# Side-chain swaps in a minibinder against a Streptomyces phosphotransferase

The target is phosphoenolpyruvate--glycerone phosphotransferase from Streptomyces.

Target sequence: MTPLVGIVLVSHSAEIALGVKSLVEQLGCGRVVVATAGGTDDGRMGTSYSGVLDALRTADAGAGVLVLPDLGSSVLTARLVLEDHPGTHAVMADAPFVEGAVAATVTAASGADLSTVVKEAEEARHISKF

Starting binder: PSEEFQLIFIAFLRRIFKAMRELNREYDDDDDDDDDDEAERRRRMYYYYFAKAIDLFQENDEEELLKLFKEFEEAAENQ

Co-folded model of the target and the binder:
């Protein structure tokens, strides 16, 4: 069993992160670990440092982790966690949150390496809705 | 659903996403209105395939999903 790239969805909103997780887990047929870091421990809007760290550990199956923030402000907490834990095999992608998460998940589900998953997620910026 | 069926579905979604992003690049450098209409027609077609693939996967209908995937590949090649 070759490990697959994992995915961390970072948001200020727990509900947004969980909704996107539900979507992409179904599209990836449950093959890819998708973890979320959204909201604070007491249910407020925000991003928990420990939540991001826990999500990174949950998602890492041994092939690395793609990190996707929903807003640029969600980057701040995720970046701090990654800076504090430099041995973590994780890369943040500058990608549309939903389209990038779908692209990343189906790419990871096919067994692609981390660099390919990151590239496919970022390339989703070229998908127009209309 | 079997692992084979899951991998077919995943591969199909990847092919649709590739077609969608290539479509945007193909027409991005051209302001011709006729090109815009053709891009919109193809985009609607690709979104149709995406939605239908999800429906067939949820219905656990491997035979119809494979037919749809073949149909998609033919349609994408004839663009």
């Amino acid at each position: 069993m070759t490990p697959l790239v994992g995915i961390v969805l970072v948001s200020h909103s727990a509900e947004i992160a969980l909704g996107v997780k539900s979507l992409v887990e179904q599209l990836g047929c449950g093959r890819v670990v998708v973890a979320t870091a959204g909201g604070t421990d007491d249910g407020r809007m925000g991003t928990s440092y420990s939540g991001v760290l826990d999500a990174l550990r949950t998602a890492d199956a041994g092939a690395g982790v793609l990190v996707l923030p929903d807003l640029g402000s969600s980057v701040l907490t995720a970046r701090l966690v990654l800076e504090d834990h430099p041995g973590t095999h994780a890369v943040m992608a500058d990608a549309p949150f939903v389209e990038g998460a779908v692209a990343a998940t189906v790419t990871a589900a096919s067994g692609a390496d981390l660099s390919t998953v990151v590239k496919e997620a970022e390339e989703a910026r070229h998908i127009s809705k209309f | 659903p079997s692992e084979e069926f899951q991998l077919i579905f995943i591969a199909f979604l990847r092919r649709i996403f590739k077609a969608m992003r290539e479509l945007n690049r193909e027409y991005d450098d051209d302001d011709d209105d006729d090109d815009d209409d053709e891009a919109e027609r193809r985009r609607r077609m690709y979104y149709y395939y995406f939605a239908k693939a999800i429906d067939l996967f949820q219905e656990n209908d491997e035979e119809e999903l494979l037919k749809l995937f073949k149909e998609f590949e033919e349609a994408a090649e004839n663009q």

All structures and outcomes here are computed predictions, and none has been checked by experiment.

## Design 1: F9->E + N24->Q

In the binder's first helix, F9 rests against target L27 and C29, while N24 hydrogen-bonds to target S128 and the backbone of H126. The predicted call for F9->E + N24->Q is reduced binding, so the starting binder remains the incumbent.

E9 only grazes its target neighbours, and Q24 touches H126 without either hydrogen bond. A carboxylate probably suits the nonpolar patch poorly, though this pair cannot separate the two effects.

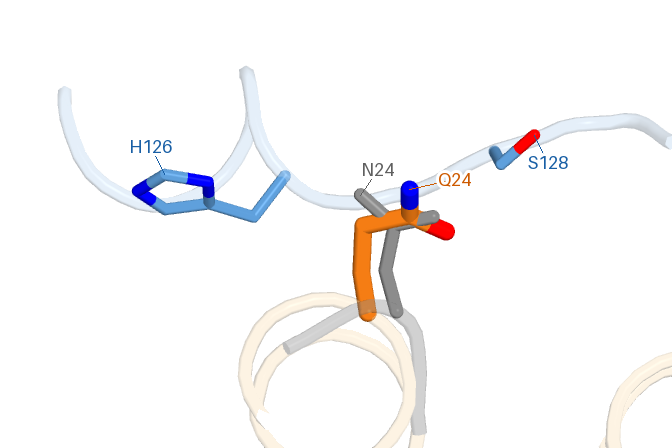
N24->Q beside target H126 and S128, with the old side chain gray, the new one orange and target residues blue. The close-ups each come from a single predicted structure, whose polar contacts are dashed; some don't hold up in repeat predictions, and the text doesn't count them.

## Design 2: F17->V + R43->Y

Binder F17, in the first helix, covers target V102, A103 and I127; R43, in the second, lies against target S128 and F130. The predicted outcome of F17->V + R43->Y is no real change in binding.

V17 reaches only target A103, and Y43 only S128. The contacts do not explain why this shrinkage is tolerated. Neither swap is kept.

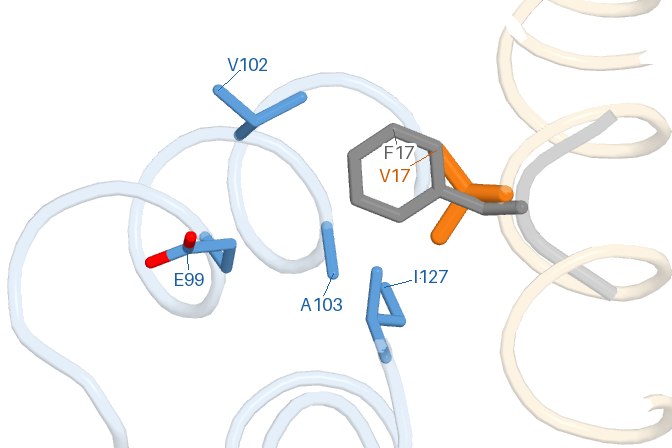
F17->V with target E99, V102, A103 and I127.

## Design 3: E64->G

E64 sits in the binder's third helix, with no lasting target contact. For the E64->G variant, binding probably persists unchanged.

G64 makes no lasting contact either. Glycine tends to destabilize helices, but no cost shows here, and the incumbent stays.

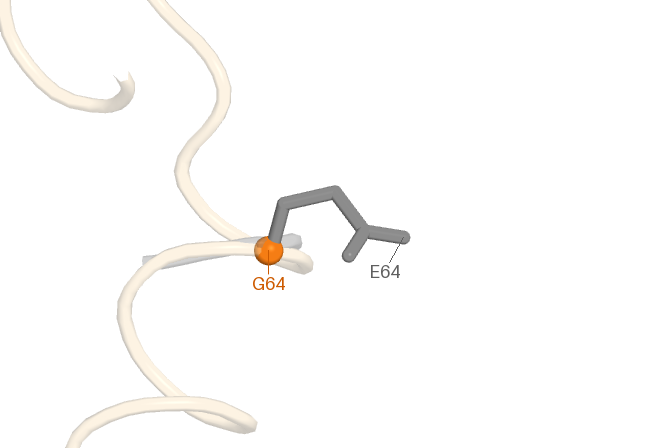
E64->G, with no target residue near enough to draw.

## Design 4: F9->K + R14->L

Binder F9 meets target L27 and C29. Further along the helix, R14 lies over target V106 and T107 and hydrogen-bonds to S110. The binder with F9->K + R14->L is predicted to be a far weaker hit than the incumbent.

No reliable bound arrangement emerges. A charge on a nonpolar patch and the loss of arginine's polar tip could each be responsible.

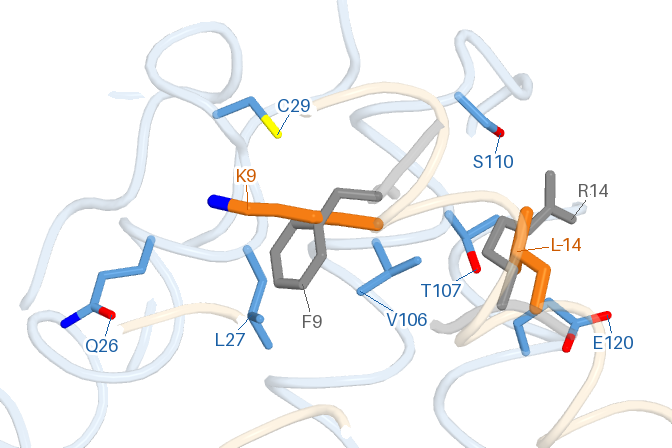
F9->K + R14->L with target residues including L27, C29, V106, T107 and S110.

## Design 5: K18->L

K18, in the binder's first helix, has no persistent target partner. With K18->L, binding is expected to stay level with the incumbent.

L18 just brushes target E120, whose charged group offers leucine little. The position appears peripheral, and K18 stays.

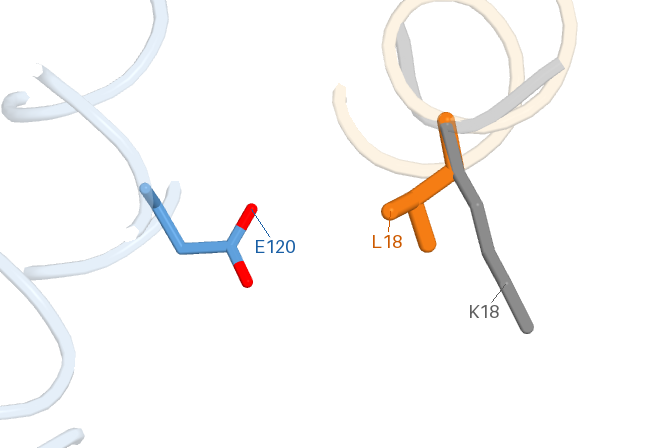
K18->L near target E120.

## Design 6: L7->F + F17->R

Binder L7 leans on target R31, and F17 covers target V102, A103 and I127. On this prediction, L7->F + F17->R would make binding much weaker.

The binder cannot be placed with confidence. Arginine may be costly on the hydrophobic surface under position 17, though the added bulk at position 7 could also contribute.

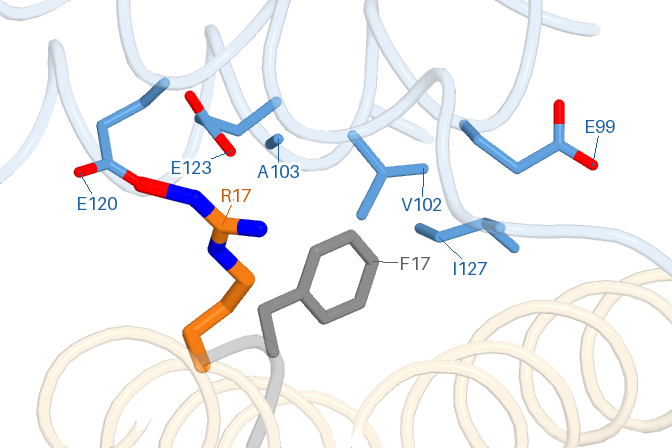
F17->R with target V102, A103, I127 and the nearby E99, E120 and E123.

## Design 7: F9->A + F17->I

This design replaces two binder rings: F9, at target L27 and C29, and F17, at target V102, A103 and I127. The predicted call for F9->A + F17->I is sharply reduced binding.

The complex has no dependable geometry. Since the smaller valine was tolerated at position 17 in design 2, suspicion falls on F9->A, without proof.

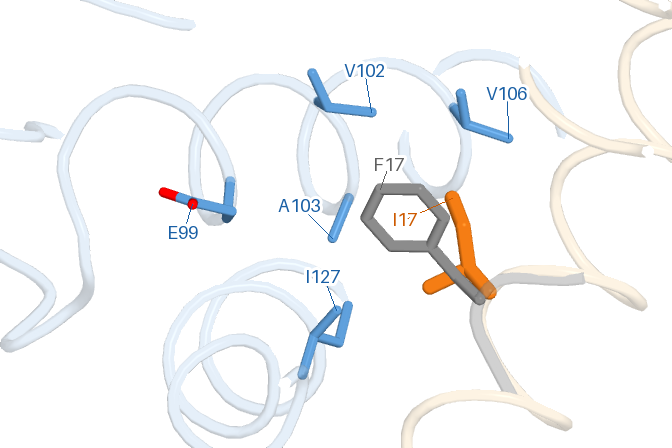
F17->I with target E99, V102, A103, V106 and I127.

## Design 8: N24->H

Binder N24 touches target H126 and hydrogen-bonds to its backbone and to S128. The computed outcome of N24->H is essentially unchanged binding.

H24 lies against target H126 and hydrogen-bonds to it, but gives up S128. One polar arrangement seems to substitute for another, and the incumbent stands.

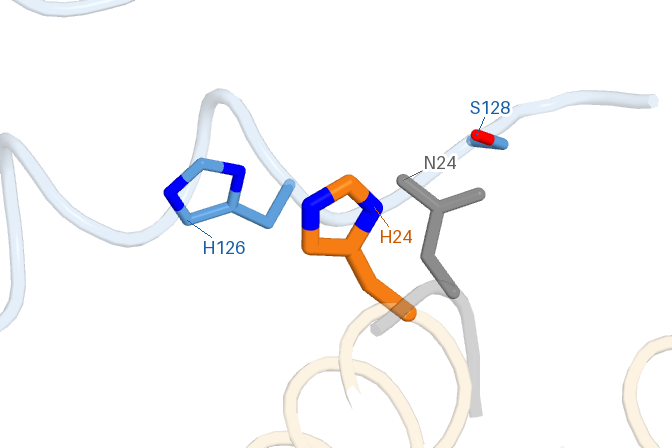
N24->H with target H126 and S128.

## Design 9: R14->W

Binder R14 stretches across target V106 and T107 to hydrogen-bond with S110. For the R14->W variant, predicted binding deteriorates severely.

W14 merely skims target V106, T107 and E120, and the hydrogen bond is gone. This lone swap suggests that the site needs arginine's flexible stem and charged tip, which a rigid ring cannot imitate.

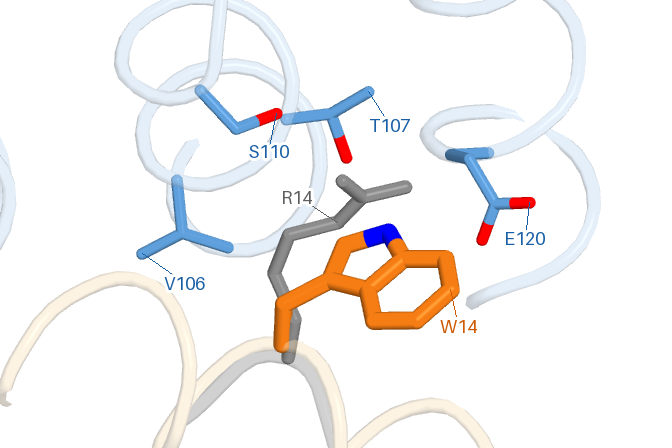
R14->W with target V106, T107, S110 and E120.

## Design 10: I10->Q + F50->L

Binder I10 nestles among target C29, V106 and A109, while F50, in the second helix, lightly touches target L27. The binder with I10->Q + F50->L is modelled as a much weaker hit than the incumbent.

Its position on the target becomes uncertain. An amide in isoleucine's nonpolar niche is a plausible cause, but F50->L may share the blame.

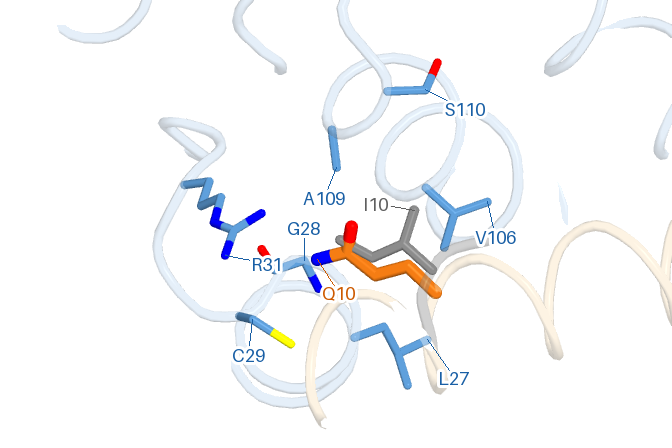
I10->Q with target residues including C29, V106 and A109.

## Design 11: E3->D + R25->K

Near opposite ends of the binder's first helix, E3 forms a salt bridge with target R31, and R25 forms one with target E123. With E3->D + R25->K, binding is expected to match the incumbent's.

Both bridges survive. D3 adds a backbone hydrogen bond with target R31, and K25 touches target H126. Charge may matter more than exact shape here. Neither swap is adopted.

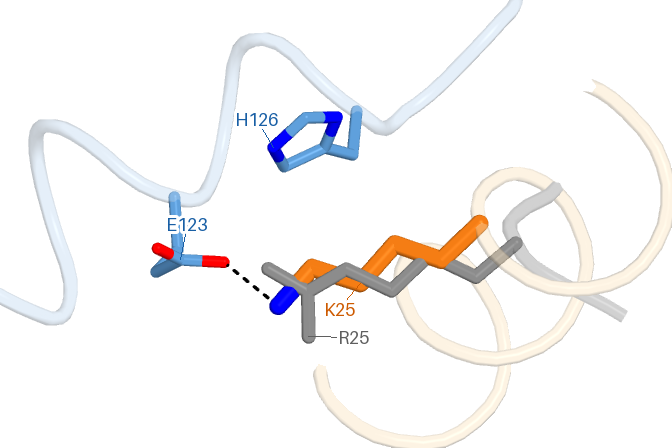
R25->K with target E123 and H126.

## Design 12: N24->Q

Binder N24 hydrogen-bonds to target S128 and the H126 backbone. On this prediction, N24->Q alone would make binding no different.

Q24 still touches target H126 but loses both hydrogen bonds, which therefore seem dispensable. That points to F9->E as the source of the predicted loss in design 1. N24 stays.

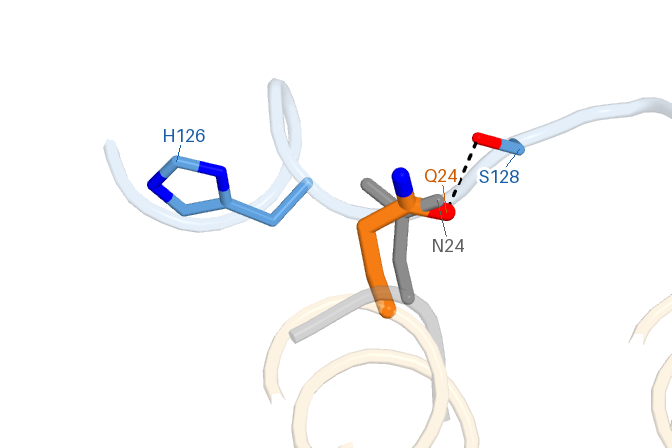
N24->Q with target H126 and S128.

## Design 13: R14->F + R43->K

Binder R14 contacts target V106, T107 and S110, and R43 lies along target S128 and F130. The predicted call for R14->F + R43->K is greatly reduced binding.

F14 touches only target T107, while K43 hydrogen-bonds to the target F130 backbone. Binder I10 also loses target V106. Given design 9, replacing R14 with a ring is the likelier cause.

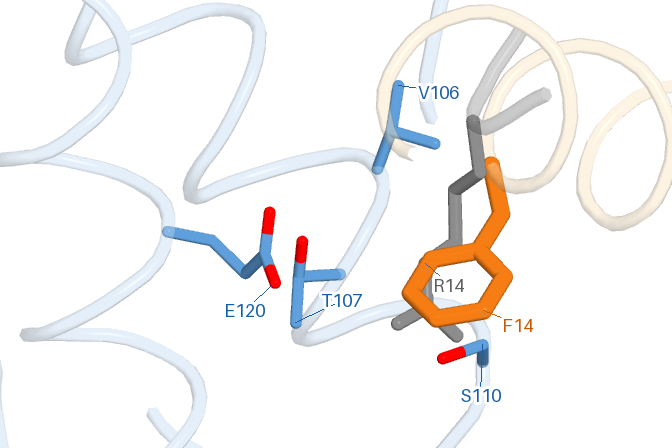
R14->F with target V106, T107, S110 and E120.

## Design 14: I10->N

Binder I10 occupies the space between target C29, V106 and A109. The predicted outcome of I10->N is a large loss of binding.

No trustworthy complex is obtained, this time from a single swap. Burying a polar amide probably costs hydration without providing good partners, which would also fit glutamine in design 10.

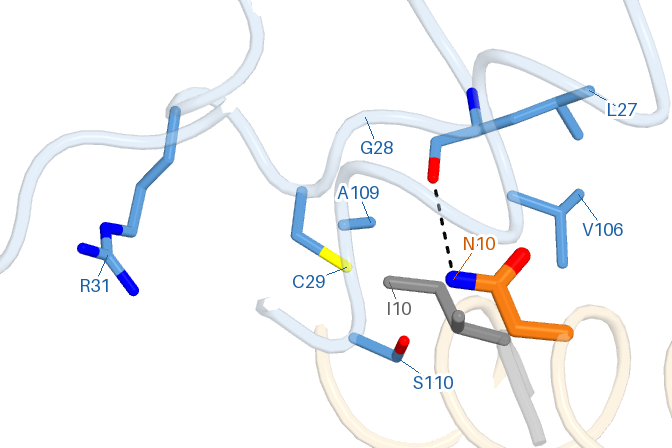
I10->N with target residues including C29, V106 and A109.

## Design 15: L7->W

Binder L7 rests against target R31, the salt-bridge partner of binder E3. For the L7->W variant, binding probably deteriorates.

W7 touches target R31 and S110, but the E3 bridge disappears and binder I10 loses target V106. The large ring seems to disturb its neighbours, so an added contact need not be a net gain.

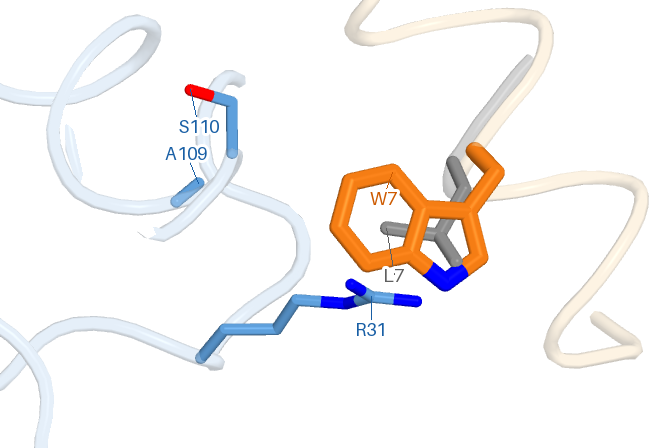
L7->W with target R31, A109 and S110.

## Design 16: R43->V

Binder R43 lies against S128 and F130 in the target's terminal loop. The binder with R43->V is predicted to be a hit comparable to the incumbent.

V43 retains only target F130. Neither arginine's length nor its charge appears essential here, and the starting binder is still the incumbent.

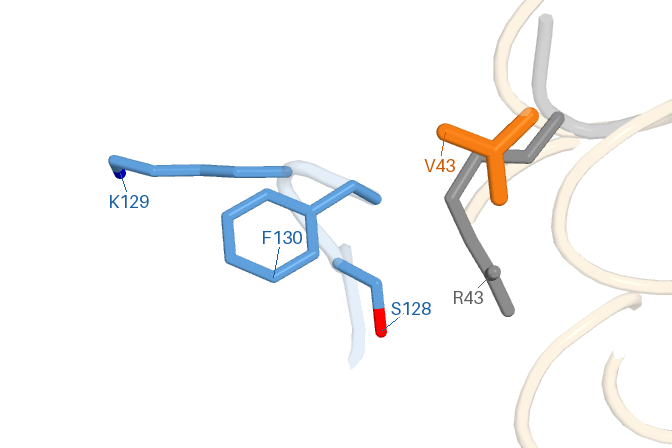
R43->V with target S128, K129 and F130.

## Design 17: Y47->W

Y47, in the binder's second helix, touches target K129 and hydrogen-bonds to the backbone of S128. With Y47->W, binding is expected to increase relative to the incumbent.

W47 lies against target I127 and K129 and hydrogen-bonds to the backbones of S128 and K129. Binder R14 also gains a salt bridge with target E120. The indole probably covers more of the loop while still offering a hydrogen-bond donor. This design becomes the incumbent.

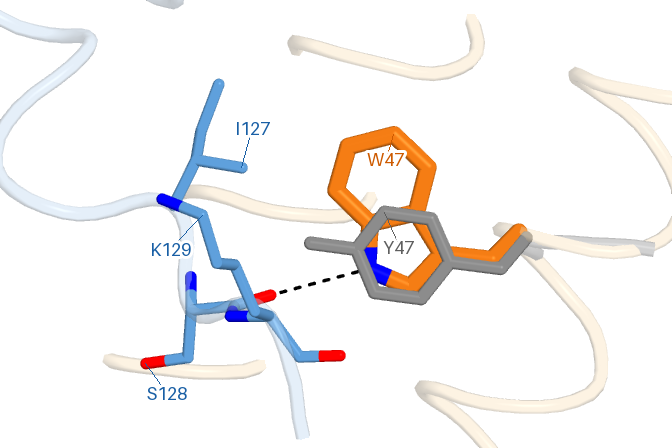
Y47->W with target I127, S128 and K129.

## Design 18: F9->I + M20->F

In the W47 incumbent, binder F9 meets target L27 and C29, and M20, also in the first helix, meets target I127. On this prediction, F9->I + M20->F would make binding weaker.

F20 keeps target I127, but I9 hardly reaches C29 and leaves L27. The bridge from binder R14 to target E120 also goes. Isoleucine may lack phenylalanine's reach, though neither swap is isolated. Neither is kept.

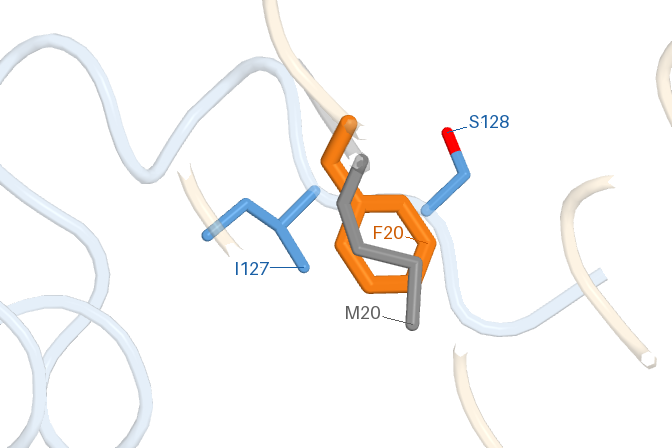
M20->F with target I127 and S128.

## Design 19: N24->H + R43->T

Still alongside W47, binder N24 hydrogen-bonds to target H126 and S128, and R43 touches target S128 and F130. The predicted call for N24->H + R43->T is enhanced binding.

H24 touches and hydrogen-bonds to target H126, while T43 keeps both of arginine's neighbours. Binder E40 now reaches target F130, F50 reaches target V102, and F17 reaches target E99. A compact threonine may let the second helix settle closer. However, N24->H made no predicted difference without W47, and R43->T is never tried alone, so the credit stays with the pair. Both are carried forward.

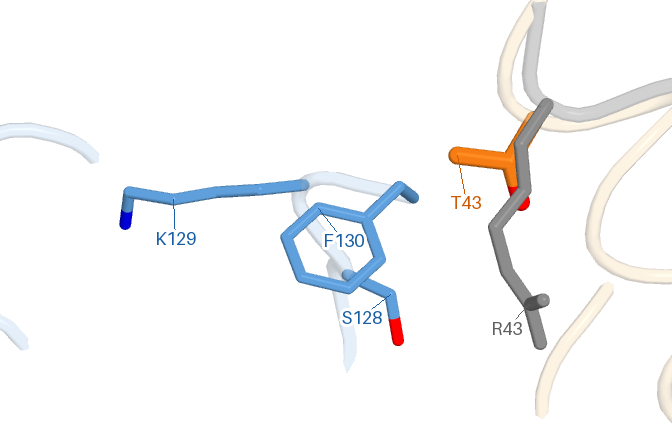
R43->T with target S128, K129 and F130.

## The final binder

The best design combines N24->H + R43->T + Y47->W. It is predicted to bind far better than the starting binder, with a confidently modelled interface.

Final sequence: PSEEFQLIFIAFLRRIFKAMRELHREYDDDDDDDDDDEAERRTRMYWYYFAKAIDLFQENDEEELLKLFKEFEEAAENQ

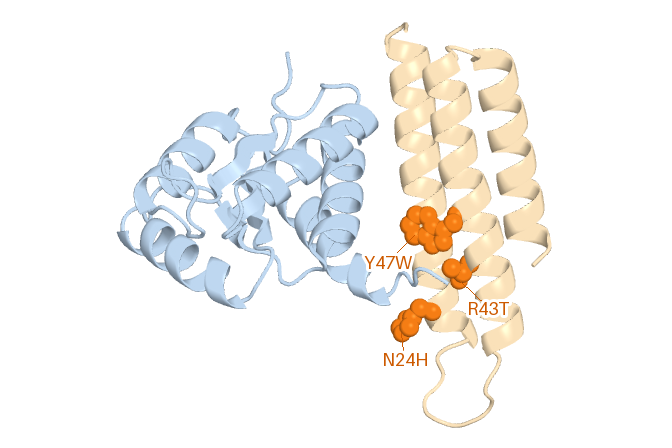
The whole final complex, with the target pale blue, the binder pale orange and the side chains that differ from the start as orange spheres.

## What this target wants

The predictions favor a first helix that lays nonpolar side chains across target L27, C29, V102, V106 and I127. Binder I10 has the clearest support, with polar amides there best avoided. Phenylalanine looks preferable at binder position 9, although every replacement came with a second swap. Position 17 probably needs hydrophobic character, with some latitude in size. Binder L13, M20, I54 and F57 complete this surface, but their individual contributions are untested.

At binder position 14, the predictions favor arginine, which crosses target V106 and T107 and, in the final model, pairs with E120. Designs with leucine, phenylalanine or tryptophan there all suffer large predicted losses. Complementary charges flank the nonpolar surface: an acid at binder position 3 faces target R31, and bases at 21 and 25 face target E120 and E123. Bulky rings at binder position 7 are disfavored.

Along the target's loop from I127 to F130, the predictions favor a broad ring that can donate a hydrogen bond, binder W47, accompanied by the H24 and T43 pair. Binder positions 24 and 43 accept several side chains, while the swaps tried at 18 and 64 make little predicted difference.